Mutating a minibinder against a MarR family regulator

The surface this binder covers is mostly helical, a stretch of leucines, isoleucines and phenylalanines bordered by charged side chains. It belongs to a MarR family winged helix-turn-helix transcriptional regulator from Gordonia. Every structure and binding effect described here comes from prediction, and none from measurement.

The target sequence: MDLHPTDLRALIALLDAERDAEPATPAWLGRKLGGVNSATITSVLDRLERAGLIERTSDPGDRRKVLLSVTDRARDTGREFFGTLVDDALTALDEFSSDELAVIGRFLEAMREASDRSADDQNPT

The starting binder, 63 residues forming a leading loop and two helices: MRRRRRSRESRRAAIRVLDELAEFLESYLDSNGVEDENTRFRFYMILAGIRFLRLEVAEEDDR

A model of the two together, with the target as the first chain:
């Protein structure tokens, strides 16, 4: 099962939508992926559904509205696929104390804020 | 006591690190900072791994 970059991007977006309790439709997904055309979205969804990684369901109140969700198989597959990477990352995290993690977190927040200021300077409104 | 290896504060710090890292990486990829297709795929793989790692850390102490 070879995943294309767009397939992976779609799965990530759908996982984020589930985390945030945000309804996900094909139109929403197309916008989330940077305006990918409908033919490409259809191909991605067909491939993911055939692999058992997503489901399409109809809204009982609106049969034209299609809702997308990530399956339990996708979660199990992700856990298997990323399991070695996750285990390695957890081992690396264990090498840092809680104080060190707090410092790293403050640094990343400062970097993000600096990036936000730089973006504002480049795009004055 | 014996679960003090990853205290509540350490878990929150780890989650914050993972969230900030994912946000930065996602923003970089959205800005077309990487044009090489193979390299873009690698970064999306890392992002997916960070998402799964975050789930593991969050669920570990959810009870």
């Amino acid at each position: 099962m070879d995943l294309h970059p767009t397939d992976l991007r779609a799965l990530i977006a759908l996982l984020d939508a589930e985390r945030d309790a945000e309804p996900a439709t094909p139109a929403w997904l197309g916008r989330k992926l940077g305006g990918v055309n409908s033919a490409t979205i259809t191909s991605v969804l067909d491939r993911l559904e055939r692999a058992g990684l997503i489901e399409r369901t109809s809204d009982p109140g609106d049969r034209r509205k299609v809702l997308l969700s990530v399956t339990d198989r996708a979660r199990d597959t992700g856990r298997e696929f990323f399991g070695t990477l996750v285990d390695d990352a957890l081992t690396a995290l264990d090498e840092f104390s809680s104080d060190e993690l707090a410092v790293i977190g403050r640094f990343l927040e400062a970097m993000r804020e600096a990036s936000d200021r730089s973006a504002d300077d480049q795009n004055p409104t | 006591m014996r679960r003090r290896r990853r205290s509540r504060e350490s878990r929150r710090a780890a989650i914050r690190v993972l969230d900030e890292l994912a946000e930065f990486l996602e923003s970089y990829l959205d800005s077309n900072g990487v044009e090489d297709e193979n390299t873009r795929f690698r970064f999306y793989m890392i992002l997916a791994g960070i998402r799964f790692l975050r789930l593991e850390v969050a669920e570990e102490d959810d009870r």

Each design adds mutations to the best binder so far, called the reference, and is compared with it. Mutations always refer to the binder.

We begin with R6F, A14H and E20Y. The binder's R6 forms a salt bridge with target D94, A14 grazes target L101, and E20 lies against target L108 and E109 while pairing with R112. The mutations are predicted to make the binder less sticky toward the target. No reliable pose emerges, so there are no new contacts to interpret, and the starting binder remains the reference.

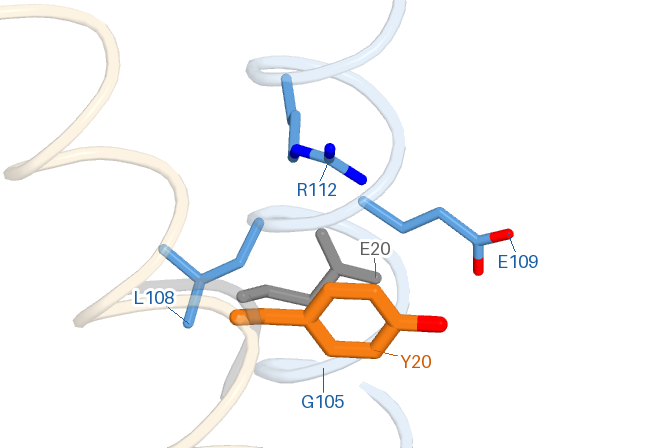
E20Y beside target L108, E109 and R112, with the old side chain in gray, the new one in orange and target residues in blue. Each close-up shows one of several predicted models, with close polar atoms joined by dashes; the text counts only contacts that most of the models share.

A13Q lengthens a first-helix alanine that rests on target L101. The predicted binding call is a gain. Glutamine keeps L101 and also reaches target A102, probably covering surface that a methyl group cannot. Elsewhere, binder D30 pairs with target R9. A13Q joins the reference.

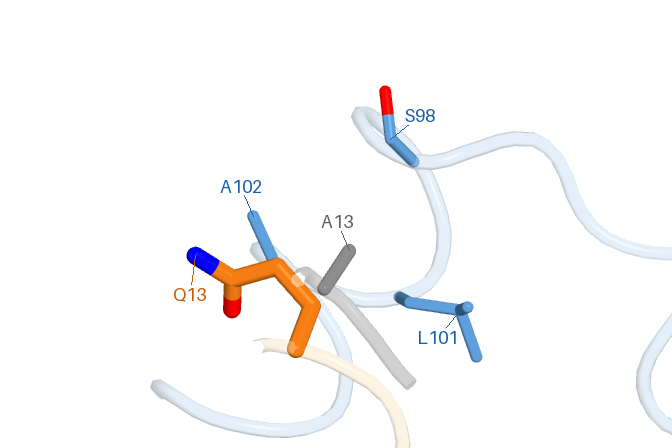
A13Q with target S98, L101 and A102.

Next come E20D and E23Y. Binder E20 touches target L108 and bridges to R112, but sits near the like charge of E109. Binder E23 leans on target R112. Relative to the reference, the modelled interaction is weaker. Aspartate keeps L108 and the bridge while withdrawing from E109, and tyrosine still leans on R112. Losing an acid beside that arginine may cost something, though the contacts offer no clear explanation.

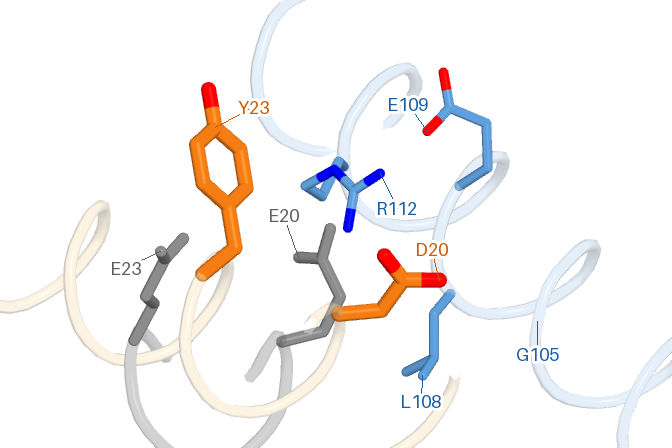
E20D and E23Y with target L108, E109 and R112.

F24L and F41E replace two phenylalanines, the first lying on target M111 and S115, the second on target L8. This variant's predicted hold on the target is firmer. Binder L24 settles against target L108 and M111, E41 touches target P5, and the bridge from binder D30 disappears. Leucine may fit that greasy patch better than a rigid ring, but either mutation could be responsible. Both are carried forward.

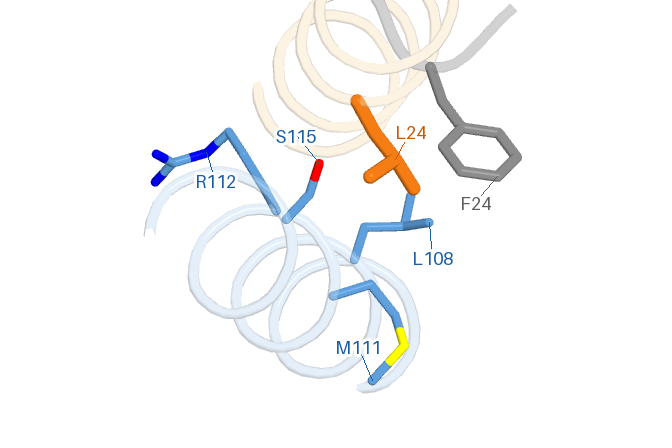
F24L with target L108, M111, R112 and S115.

The next design combines E9I, F52W and L55V. Binder E9 only brushes target S98, F52 nestles among target R75, G78, R79 and F82, and L55 touches target R75. The binder comes out less sticky in the prediction. Isoleucine stays marginal, tryptophan adds target I12 and L15, and valine leaves R75 and hardly reaches target D16. A larger ring touches more without necessarily fitting better, and the shorter valine may share the blame.

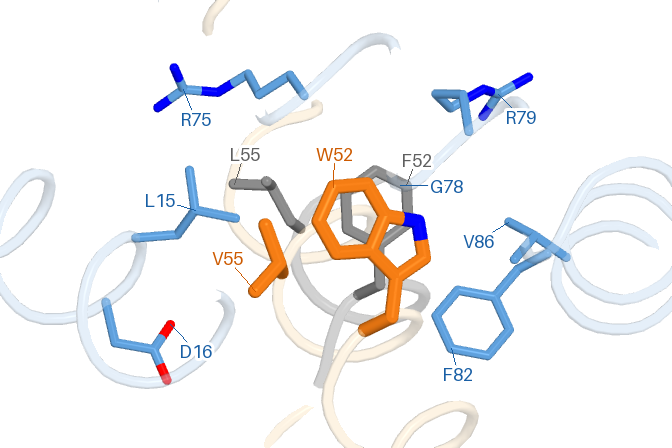
F52W and L55V with target L15, D16, R75, G78, R79 and F82.

R4F, S10T and E20A follow. Binder R4 hydrogen-bonds to the backbone of target D87 and touches L90, S10 skims target S98 and L101, and E20 still meets target L108, E109 and R112. The computed call is a gain. Binder F4 covers target L90 and L93, T10 stays peripheral, and A20 keeps only L108. Binder M1 also settles on target R79, G83 and V86. A ring on two leucines is a plausible benefit, and the bridge at position 20 appears expendable. All three enter the reference.

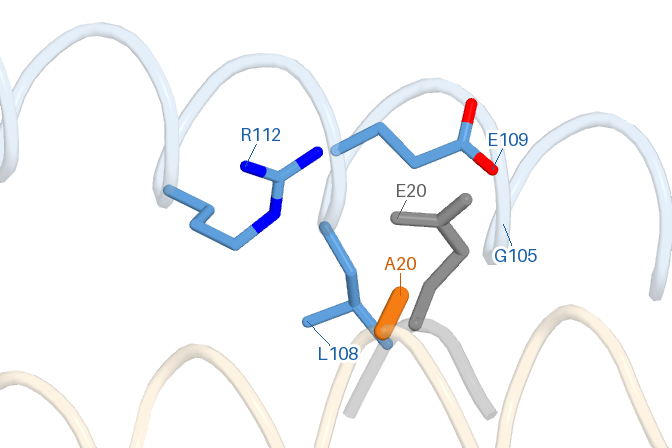
E20A with target G105, L108, E109 and R112.

Now consider R6F, A20N and E56R. Binder R6 hydrogen-bonds to the backbone of target L93 and F96 and pairs with D94. A20 touches target L108, and E56 pairs with target R79. The predicted interaction is weaker than the reference's. Binder F6 lies on target L90, L93 and D94 without those polar bonds, and N20 stays on L108. Binder R56 moves to target V86 and L90 and bridges to D87. The new contacts apparently fail to repay the lost charge pairs.

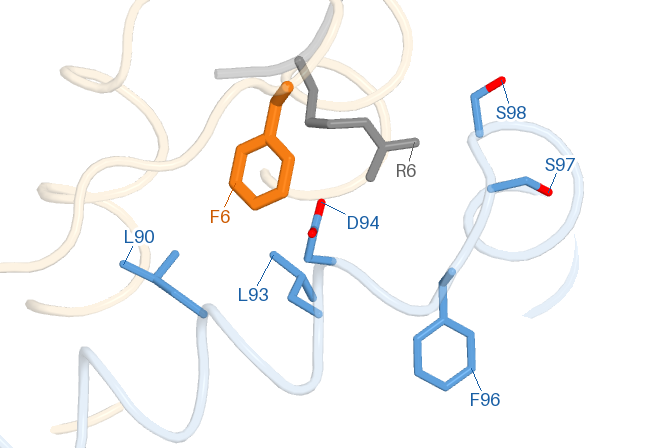
R6F with target L90, L93, D94 and F96.

In the design with R2N and A48L, the outgoing arginine touches target L90, hydrogen-bonds to D87 and T91, and pairs with D94. The alanine lies against target R9 and F82. The modelled hold is about the same, so the reference stays. Asparagine makes no lasting contact and binder M1 lets go, while L48 meets target I12 and F82. Either the effects cancel or neither matters much here.

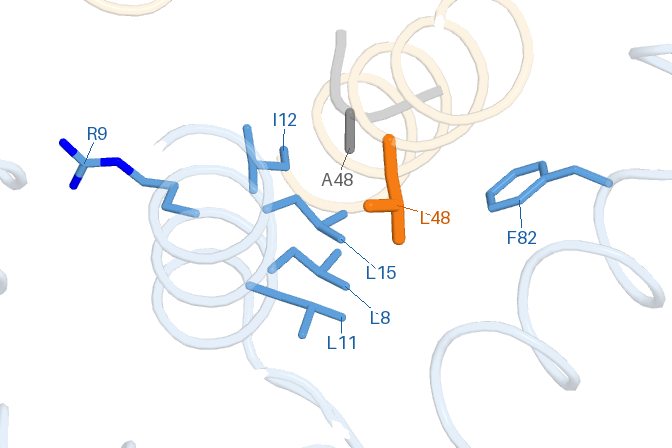
A48L with target L8, R9, L11, I12, L15 and F82.

M1S, Q13E and E56D come next. Binder M1 lies across target R79, G83 and V86, Q13 covers target L101 and A102, and E56 bridges to target R79. Together they are expected to make the binder less sticky. Serine loses contact, whereas E13 and D56 keep their partners. Binder R2's bridge to target D94 also goes. Placing a charge against leucine and alanine could be costly, although that mutation is not isolated.

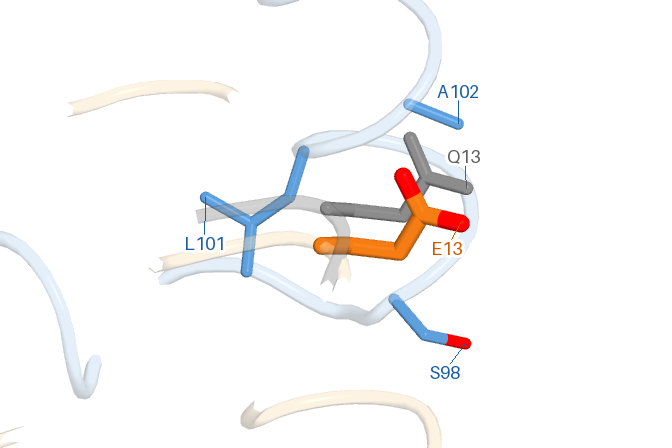
Q13E with target S98, L101 and A102.

L55N, E56K and V57L alter consecutive residues of the second helix. Binder L55 rests on target L15 and R19, E56 pairs with target R79, and V57 grazes target L90 and L93. The predicted call is a loss. Asparagine hydrogen-bonds to target D16 and R19, lysine touches target V86 with no salt bridge, and L57 remains marginal. Reversing the charge near R79 and pulling a greasy side chain off L15 are both likely costs.

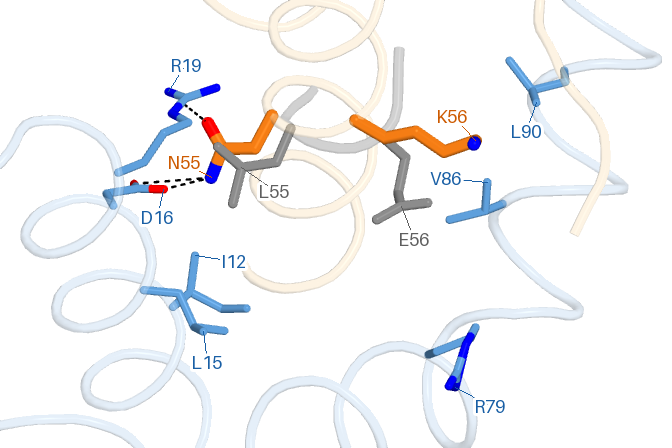
L55N and E56K with target L15, D16, R19, R79 and V86.

Another trio is R2Q, R16L and A58I. Binder R2 engages target D87, L90, T91 and D94, R16 pairs with target E109, and A58 makes a backbone hydrogen bond to target R19. Against the reference, the computed interaction is far weaker. Glutamine and isoleucine make only glancing contact, and leucine makes none that lasts. Since an earlier design loses R2 without harm, suspicion falls more on positions 16 and 58.

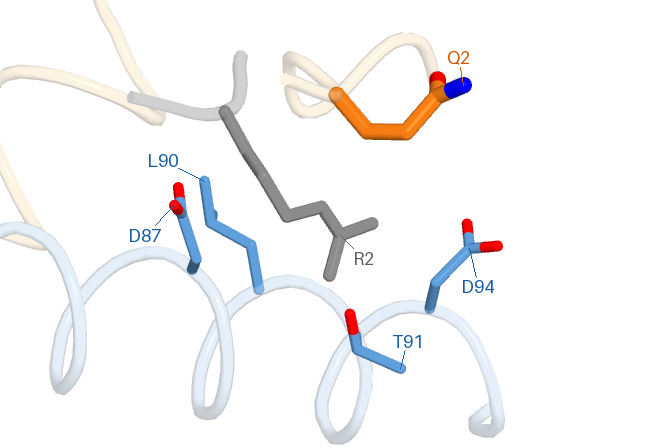
R2Q with target D87, L90, T91 and D94.

E41Y and E56F put rings in place of glutamates, one touching target P5 and the other paired with target R79. The variant's predicted hold is looser. Tyrosine spreads over target L3, H4, P5 and L8, and phenylalanine lies on target R79 and V86, while binder F52 loses touch with R79. The extra packing apparently does not make up for the missing salt bridge.

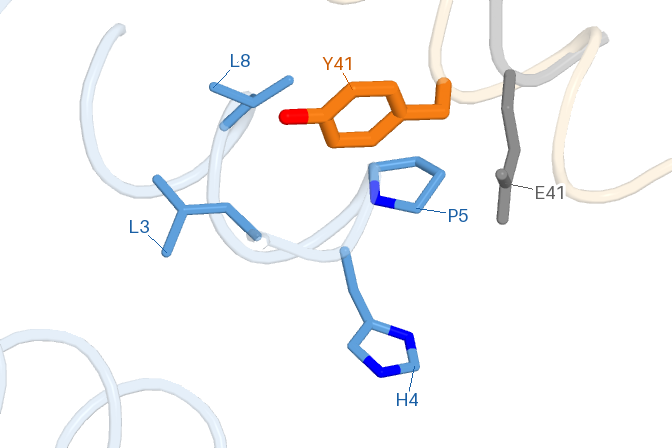
E41Y with target L3, H4, P5 and L8.

Then come R6I and F52L. Binder R6 bonds to target D94 and the neighboring backbone, and F52 sits among target I12, G78, R79, F82 and V86. The pair renders the binder far less sticky in the model. Isoleucine merely touches D94, and leucine keeps only G78 and F82. The likely problem is that a polar anchor and a well-filled hollow are given up together.

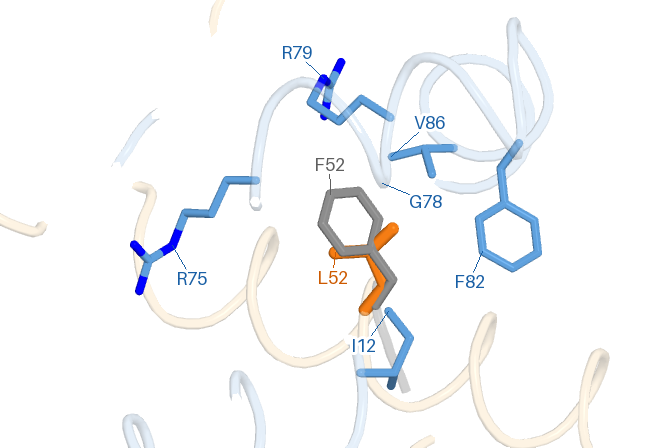
F52L with target I12, G78, R79, F82 and V86.

G49A adds a methyl group where the binder only skims target F82 and L85. The computed call is a loss. Alanine now presses on F82, and far along the chain binder R2 loses its contacts with target L90, T91 and D94. With just one mutation, the cause is clear even if the mechanism is not. The helix may sit too close here to accept a side chain without shifting.

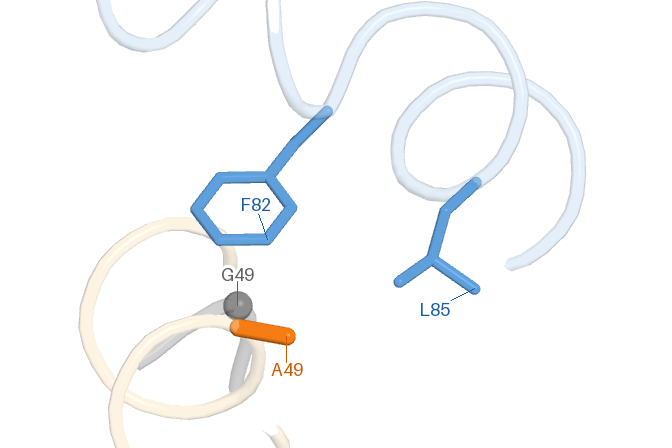
G49A with target F82 and L85.

L55M swaps the leucine lying on target L15 and R19 for a more flexible side chain. The predicted interaction is neither stronger nor weaker, and the reference is unchanged. Methionine keeps L15 and trades R19 for target I12, suggesting that either greasy residue serves.

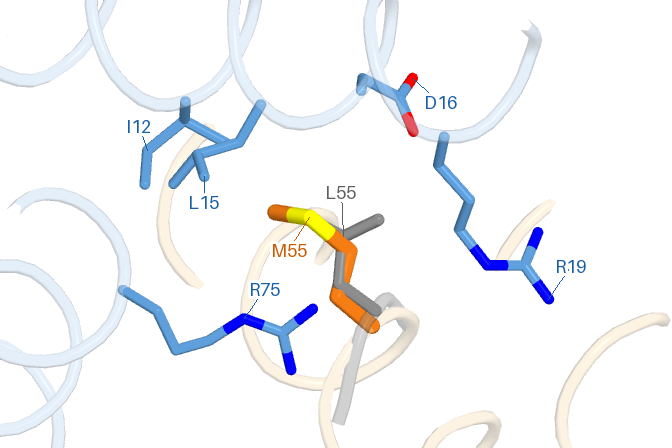
L55M with target I12, L15, D16 and R19.

M45L arrives with R51H. Binder M45 reaches target P5, L8 and F82, while R51 just brushes target I12. The modelled hold is looser. Leucine hardly meets L8 and F82, and histidine hydrogen-bonds to target D16. Methionine's long, unbranched chain probably gets into a space that leucine cannot, though R51H may contribute.

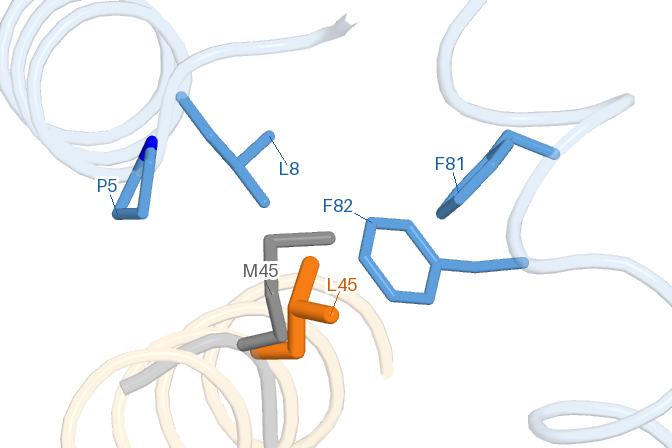
M45L with target P5, L8, F81 and F82.

R2S removes the arginine that engages target D87, L90, T91 and D94. The binder is predicted to be no more or less sticky, so the reference stands. Serine has no stable partner and binder M1 comes away, but binder R3 now pairs with target D87. The loop's tip seems able to rearrange, making its contacts less important than they look.

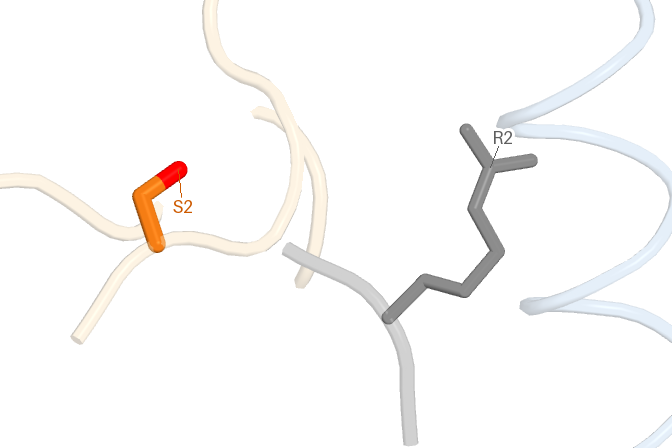
R2S, with the old binder laid onto the new pose and no target residue near enough to draw.

Y28L, E37Y and A48L change two residues with no steady target contact, plus the alanine against target R9 and F82. The predicted call is a gain. Binder L28 grazes target S115, Y37 rests on target P5, and L48 fits among target L11, I12 and F82. Binder S27 also hydrogen-bonds to S115. Better nonpolar packing is a reasonable explanation, but A48L brings no net gain alongside R2N, so it cannot take sole credit. All three join the reference.

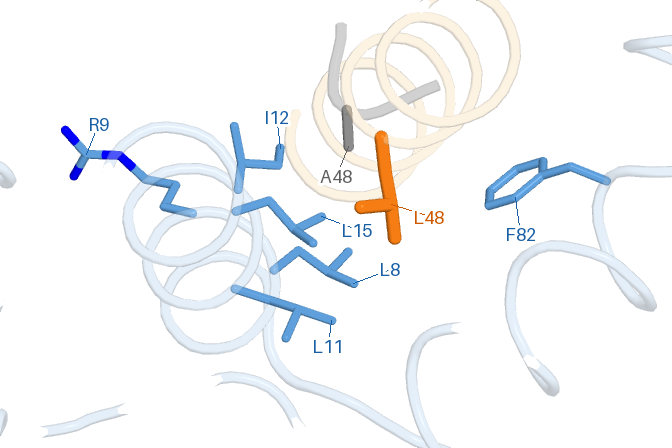
A48L with target L8, R9, L11, I12, L15 and F82.

R6W, M45R and L55F are made together. Binder R6 pairs with target D94 and bonds to the backbone of D94 and F96. M45 lies on target L8, F81 and F82, and L55 now only skirts target R75 and R79. Relative to the reference, the computed interaction is far weaker. Tryptophan covers target L90, L93 and D94 and hydrogen-bonds to D94, but cannot form a salt bridge. Binder R45 scarcely touches L8 and F82, and F55 stays peripheral. The lost charge pair and an arginine facing a greasy patch are the probable costs.

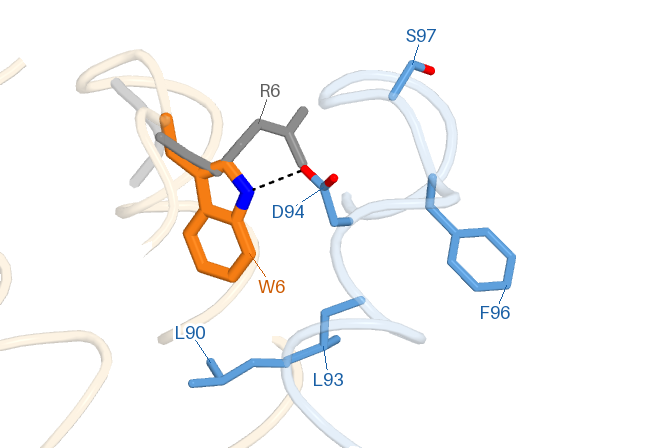
R6W with target L90, L93, D94 and F96.

The best design overall carries R4F, S10T, A13Q, E20A, F24L, Y28L, E37Y, F41E and A48L. It is predicted to bind far better than the start, with a confidently modelled interface.

Its sequence: MRRFRRSRETRRQAIRVLDALAELLESLLDSNGVEDYNTRERFYMILLGIRFLRLEVAEEDDR

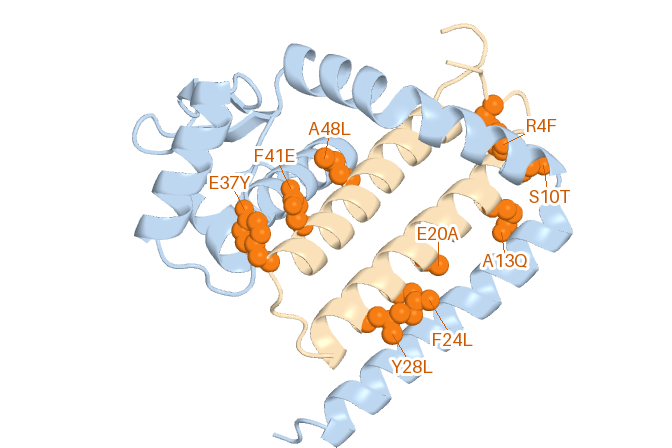
The whole final complex, with the target in pale blue, the binder in pale orange and side chains that differ from the start as orange spheres.

The predictions favor a second helix that fills the nonpolar surface around target L8, I12 and F82. That means methionine at binder position 45, phenylalanine at 52 and a side-chain-free glycine at 49. Leucine suits 48, and leucine or methionine suits 55. Binder Y44 and L53 extend the interface to target R9 and L90, though neither is varied. On the first helix, the predictions favor glutamine at 13 over target L101 and A102, with alanine at 20 and leucine at 24 near target L108 and M111. In the loop, phenylalanine at 4 covers target L90 and L93.

Around that packing, they favor arginine at binder position 6 for target D94, glutamate at 56 for target R79 and, more tentatively, arginine at 16 for target E109. Every design replacing one of these fares worse, although always with other mutations present, whereas binder R2 appears replaceable. The changes to avoid, by these predictions, are trading those charge pairs for greasy bulk, putting charge at 13 or 45, resizing the ring at 52 and adding even a methyl group at 49.